# Reshaping a nanobody against Faecalibacterium alanine racemase

The starting design is a 122-residue nanobody (VHH) with no settled position on its target: the prediction cannot dock it with any confidence. The target is a sequence from Faecalibacterium alanine racemase, possibly just one domain of the protein.

Target sequence: MGSVLQVIGIMPLKKNVPHPRTADWKLKTCPECGRECWYQTNNAKLVLRVNPDMKFVCSECALKAGRN

Starting nanobody: QVQLQESGGGLVQAGGSLRLSCAASGSLDNVVFMGWYRQAPGKEREFVATIDSGGITIYADSVKGRFTISRDNAKNTVYLQMNSLKPEDTAVYYCAVLKRSPRFPNVHYFYWGQGTQVTVSS

The predicted pose of the binder on its target:
């Protein structure tokens, strides 16, 4: 019994959230599927200091996560 | 941390059925969904089915109508009922749990089980 941990960041899709909720949200494309998403720049800076190799994907690709 | 124990895999003839179980234990706060992924030899791991905390289910197109995911909240156990199995369903099936970080918005933790083999012979 056990598990393997994978840490990811999830970006809201632009189609689900048409307007940025704060000024630091910037449009980016999901590296897995190319769809437009919101990259929450201030929050991402904080988490990348602790987890510098962390990847950000859209919510749909997070659902499909398991691809290496 | 989360511990996952899969069971129910095995060898079955095409057209047959199997039921997979995944018992989750440990720190289960902030769970977004539980689900199943699979990996066939030489292929990337692919999504199969998830069930979220509100009971909403999502299925891969290749399994819709044949597979059913369900959850027993009292046992923290998720099930995958697999009917009308095809040789193409042969894979290692992994239980997964996605948790949201309480400290950092949009940071998430995927916990992956060890996997259970499903083999469908023609």
């Amino acid at each position: 019994m056990g598990s393997v941990l994978q840490v990811i960041g999830i970006m809201p899709l632009k189609k689900n959230v048409p307007h940025p909720r704060t000024a630091d949200w910037k449009l980016k494309t999901c590296p897995e599927c190319g769809r437009e998403c919101w990259y929450q720049t201030n929050n991402a800076k904080l988490v990348l200091r602790v987890n510098p190799d962390m990847k950000f994907v859209c919510s749909e690709c997070a659902l499909k996560a398991g691809r290496n | 941390q989360v511990q996952l124990q899969e069971s129910g895999g095995g060898l079955v003839q095409a057209g047959g059925s199997l039921r997979l179980s995944c018992a989750a234990s440990g720190s289960l706060d902030n769970v977004v969904f539980m689900g199943w992924y699979r990996q066939a030899p030489g292929k990337e791991r692919e999504f199969v089915a998830t069930i979220d905390s509100g009971g909403i289910t999502i299925y891969a197109d290749s399994v819709k109508g044949r597979f059913t995911i369900s959850r027993d909240n009292a046992k923290n156990t998720v099930y995958l009922q697999m009917n009308s199995l095809k040789p193409e369903d042969t894979a290692v099936y992994y239980c997964a749990v996605l948790k949201r970080s309480p400290r950092f918005p949009n940071v998430h933790y995927f916990y992956w089980g060890q996997g259970t083999q499903v083999t469908v012979s023609s």

Nothing here was measured in a binding experiment; all structures and outcomes are computed predictions. Each step makes a substitution in the template, the best design so far, and is judged against it. Residues are numbered sequentially along each chain, without an antibody numbering scheme.

## What does P105E do to the starting design?

P105E ranks about the same as the start. It replaces a rigid proline in the nanobody's third binding loop, CDR3, with a flexible, negatively charged glutamate. The new residue only grazes target W25, Q40 and N43, and the template stays as it is.

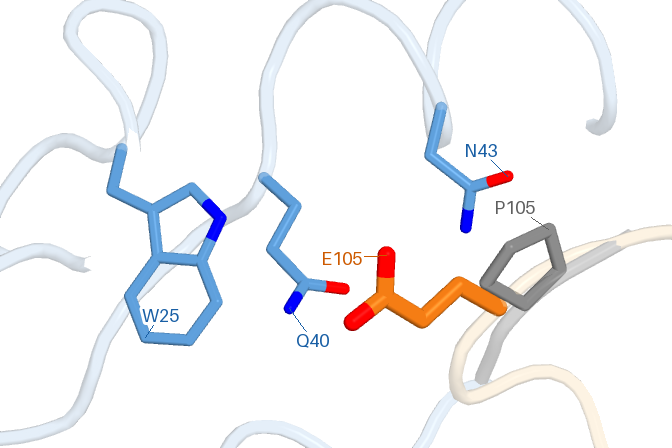
P105E near target W25, Q40 and N43, with the old side chain in gray, the new one in orange and target residues in blue. These views use one predicted model apiece and draw its polar contacts as dashes; the description keeps to bonds found in a majority of the models.

## How does arginine fare in V107R?

The calculation is indifferent to V107R. This CDR3 arginine lies against target V7, V47 and M54, a greasy group that could suit its aliphatic stem but offers no partner for its charge. Valine stays.

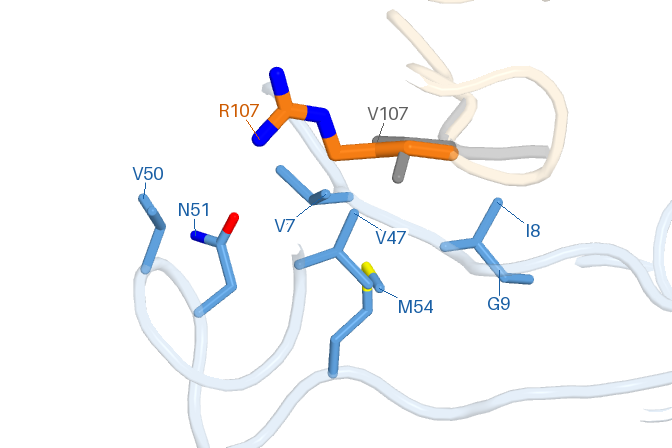
V107R with nearby target residues, including V7, V47 and M54.

## Does L98M change the picture?

L98M brings no predicted change. Methionine is a more flexible hydrophobic residue than leucine, but with either at the start of CDR3, the nanobody lacks a reliable pose. The substitution is dropped.

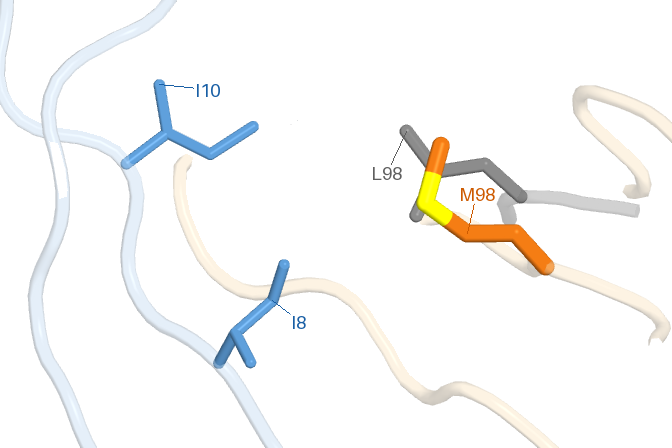
L98M shown with target I8 and I10.

## What comes of F110M?

F110M ranks level with the template and is not kept. With this CDR3 ring replaced by methionine, the model shows a main-chain hydrogen bond between position 110 and target Q6. That bond needs no particular side chain, so it says little about methionine itself.

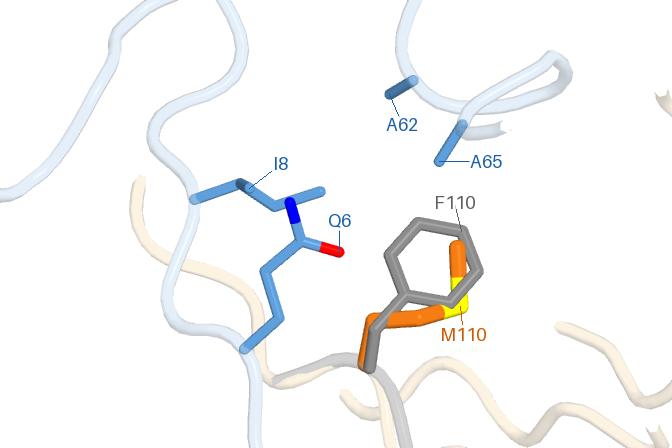
F110M beside target Q6, I8, A62 and A65.

## What happens with Y109L?

The ranking hardly moves with Y109L. Trading this CDR3 tyrosine for a smaller, nonaromatic leucine leaves the placement as uncertain as before, so there are no dependable contacts to compare. Tyrosine remains.

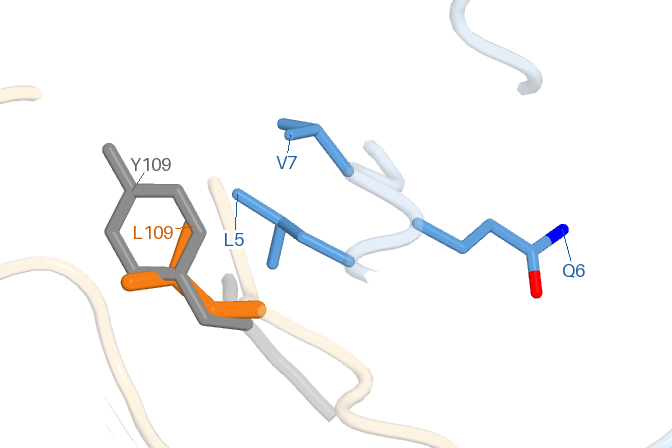
Y109L alongside target L5, Q6 and V7.

## How does leucine do in P105L?

P105L is neither favored nor disfavored. Leucine offers a larger hydrophobic side chain than proline, but it finds no consistent partner on the target. The starting design is still the template.

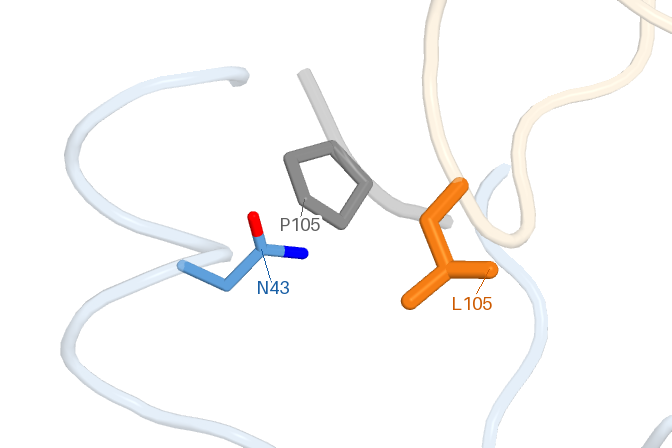
P105L shown with target N43.

## What is the effect of H108Y?

H108Y is predicted to bind better and becomes the template. Where the histidine version had no settled pose, the CDR3 tyrosine packs against target I8 and I10, and its main chain hydrogen-bonds to that of I8.

Both isoleucines belong to a target strand, so the loop appears to pair with it as in a β-sheet. Tyrosine is well suited to strands and has a broader ring than histidine to lay over hydrophobic neighbors, which may help fix the alignment.

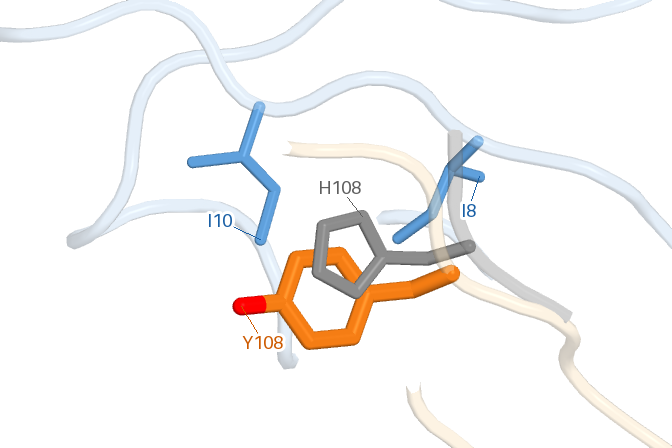
H108Y next to target I8 and I10.

## What does the extra carbon in V107L do?

V107L causes a large predicted loss and is rejected. In the template, the nanobody's V107 rests on target V47 and M54; with leucine, the pose is no longer reliable.

Valine is compact and branches close to the backbone, which favors an extended strand. Leucine may fit the space or the backbone shape less well. The neutral result for the still larger arginine is no evidence of spare room, since that template had no settled pose to lose.

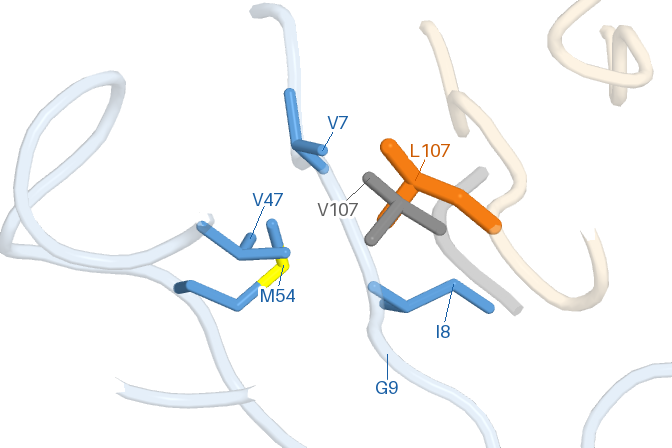
V107L among target V7, I8, G9, V47 and M54.

## How does P105E behave alongside Y108?

P105E leaves the ranking essentially unchanged on this template. The proline only brushes target N43, whereas the glutamate hydrogen-bonds to it through its own backbone. That bond brings no clear advantage here, and proline stays.

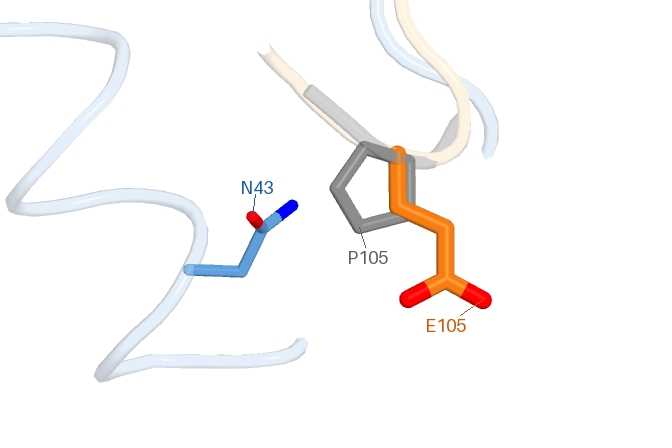
P105E beside target N43.

## What follows from Y111P?

Y111P ranks far worse and is discarded. The tyrosine, at the end of CDR3, lies against target S3 and L5, and with proline the nanobody loses its defined placement. Proline both removes the aromatic ring and restricts the backbone, leaving it without an amide hydrogen. Either change could upset pairing along the target strand.

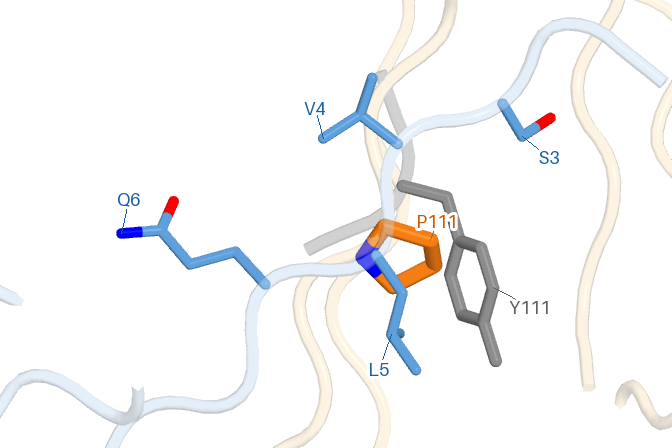
Y111P with target S3, V4, L5 and Q6.

## Does the hydroxyl matter in Y111F?

Apparently little: Y111F ranks about even with the template. Phenylalanine keeps the packing on target L5, though not on S3. Taken with the proline result, this suggests that a ring on a strand-compatible backbone is enough. With no predicted gain, tyrosine is retained.

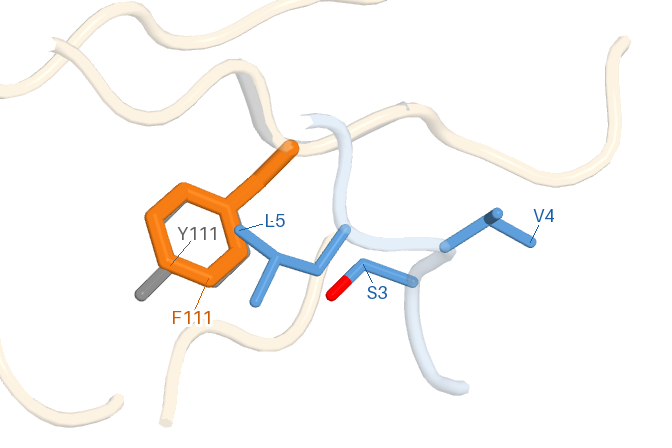
Y111F near target S3, V4 and L5.

## What does methionine do in N106M?

N106M gives a large predicted gain and is carried forward with H108Y. The CDR3 asparagine was held by a main-chain hydrogen bond to target I10. Methionine keeps that bond and also packs against target W25, Y39, Q40, A44 and F56.

This pocket is rich in aromatic residues, and a long, flexible, nonpolar side chain probably fills it in a way that short, polar asparagine cannot. The surroundings adjust too. The nanobody's L98 now meets target I10, and its P105 meets W25 and Q40, while its Y108 loses packing on target I8 and its F110 on A65.

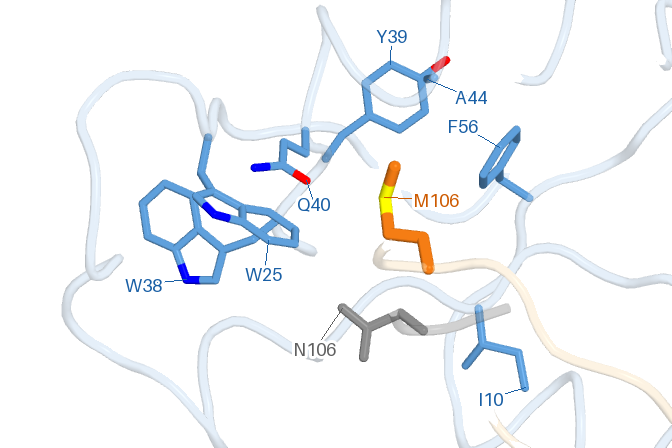
N106M among target residues including I10, W25, Y39, Q40, A44 and F56.

## Does branching matter in L98I?

It seems to, as L98I is predicted to bind worse. Leucine packs on target I10, but isoleucine, the same size and branched nearer the backbone, makes no lasting contact.

Elsewhere, the nanobody's F110 picks up target I10 and its W112 picks up V4. However, its T50 and I58 come away from target L63, and its R45 loses a hydrogen bond to the backbone of G66. The altered shape may shift how the whole nanobody sits. Leucine stays.

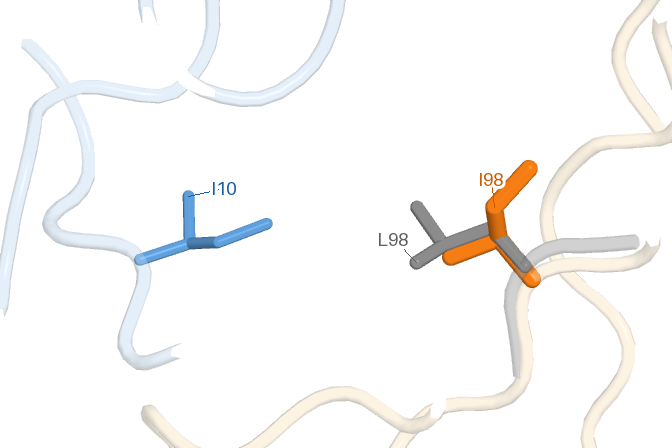
L98I shown with target I10.

## Does CDR1 respond to V32A?

V32A makes no appreciable predicted difference. Neither valine nor alanine at this CDR1 position touches the target consistently, which fits the result. The nanobody's M106 gains packing on target I10 and its F110 loses packing on Q6, but the template is unchanged.

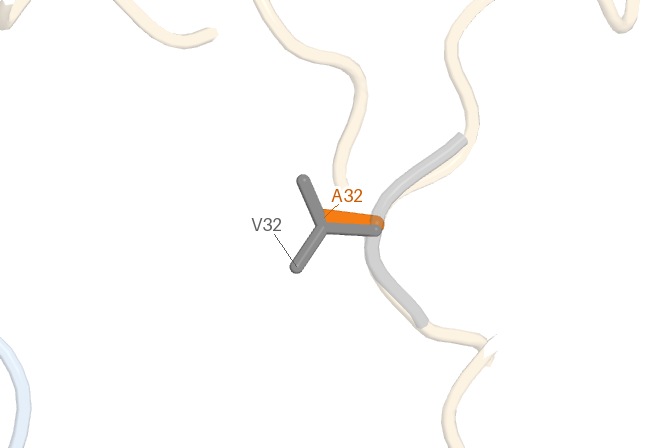
V32A, with no target residue close enough to be drawn.

## What does a charge do in M106R?

M106R is disfavored by the calculation, so methionine stays. Arginine keeps the main-chain bond to target I10, packs on that residue and hydrogen-bonds to target Q40. It gives up methionine's packing on target W25, Y39, Q40, A44 and F56. Length alone seems insufficient: both polar options, asparagine and arginine, leave this pocket unfilled.

Farther away, the nanobody's Y37 switches its hydrogen bond from the backbone of target L63 to that of A65. Its F33 and Q3 lose contact with target L63 and G2, respectively, while its F47 and F110 gain target N68 and A65.

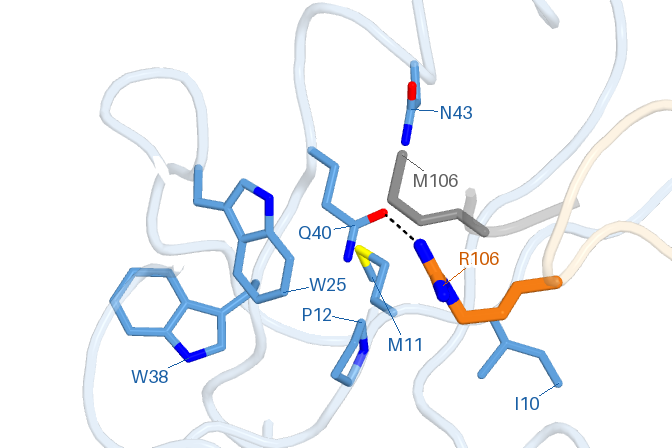
M106R with target residues including I10, W25, W38, Q40 and N43.

## What does a hydroxyl add in F110Y?

F110Y comes out about equal to the template and is not adopted. Both residues pair with the main chain of target Q6 and pack on I8. Tyrosine adds a hydrogen bond to the backbone of target A62 but no longer packs on Q6. The nanobody also loses the bond from its R45 to target G66 and the packing of its L98 on I10, so the changes may cancel.

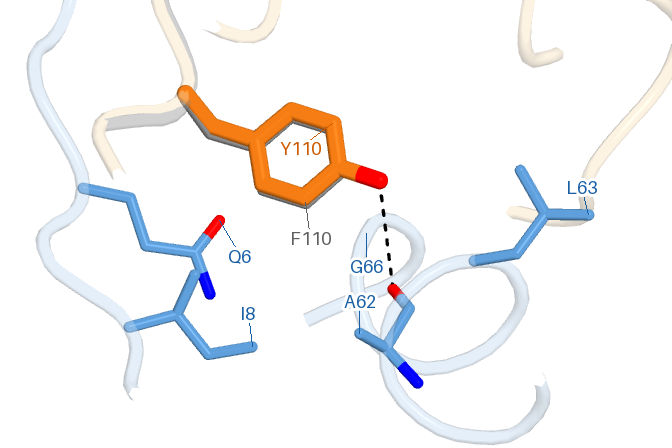
F110Y near target Q6, I8, A62, L63 and G66.

## How does P105E behave alongside M106 and Y108?

Here P105E ranks better and joins the template. Proline already packs on target W25, Q40 and N43. Glutamate keeps those contacts and adds a hydrogen bond from its backbone to N43, plausibly using the amide hydrogen that proline lacks.

That bond also appeared on the H108Y template without a gain, so it cannot be the whole explanation. Perhaps it pays off only once the neighboring M106 seats this part of the loop against the target. No salt bridge appears, so the charge itself has no evident role.

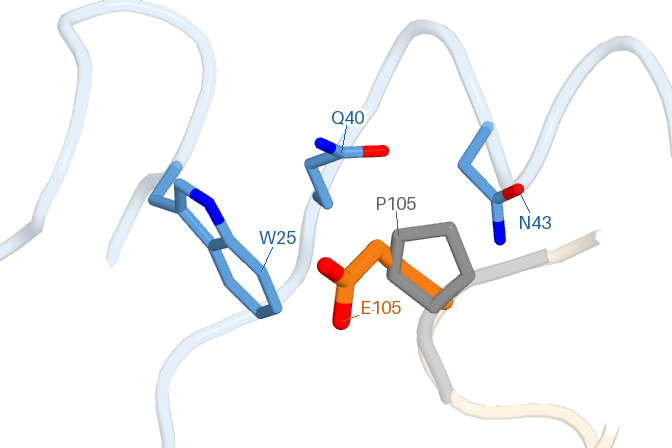
P105E against target W25, Q40 and N43.

## What does this target want from a binder?

The best design is P105E+N106M+H108Y. It ranks far better than the start, and its predicted interface is moderately confident.

Final nanobody: QVQLQESGGGLVQAGGSLRLSCAASGSLDNVVFMGWYRQAPGKEREFVATIDSGGITIYADSVKGRFTISRDNAKNTVYLQMNSLKPEDTAVYYCAVLKRSPRFEMVYYFYWGQGTQVTVSS

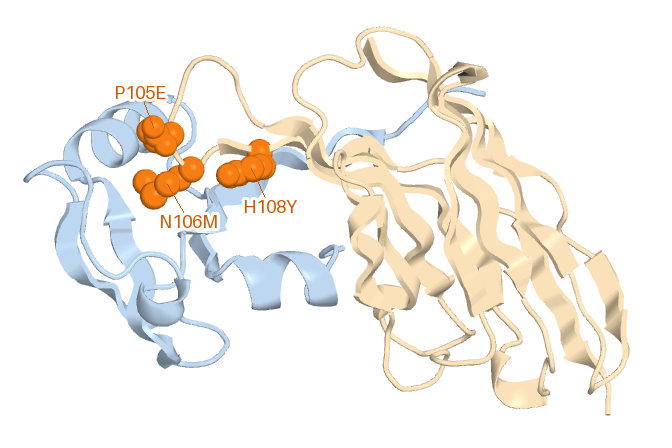
The whole final complex, with the target in pale blue, the nanobody in pale orange and the side chains changed by P105E+N106M+H108Y as orange spheres.

The predictions favor a binder that runs alongside the target's N-terminal strand. Nanobody M106, Y108, F110 and framework W112 make main-chain hydrogen bonds with target I10, I8, Q6 and V4, respectively. Between them, nanobody V107 covers target V47 and M54, Y109 covers L5 and V7, and Y111 covers S3 and L5.

Around this pairing, nanobody F104 rests on target helix residues N43 and V47. Nanobody F33, Y37, F47, T50 and I58 gather around target L63, and the nanobody's N-terminus meets target M1 to S3. These contacts were not tested by direct substitution.

For side chains, the calculation favors a long, nonpolar methionine at binder position 106 to fill the aromatic pocket, tyrosine at 108 over target I10, compact valine at 107 and leucine at 98. Phenylalanine and tyrosine do about equally well at 110 and 111, while glutamate at 105 helps only in the design that already has M106. The predictions argue against asparagine or arginine at 106, proline at 111, and the seemingly mild swaps to leucine at 107 and isoleucine at 98.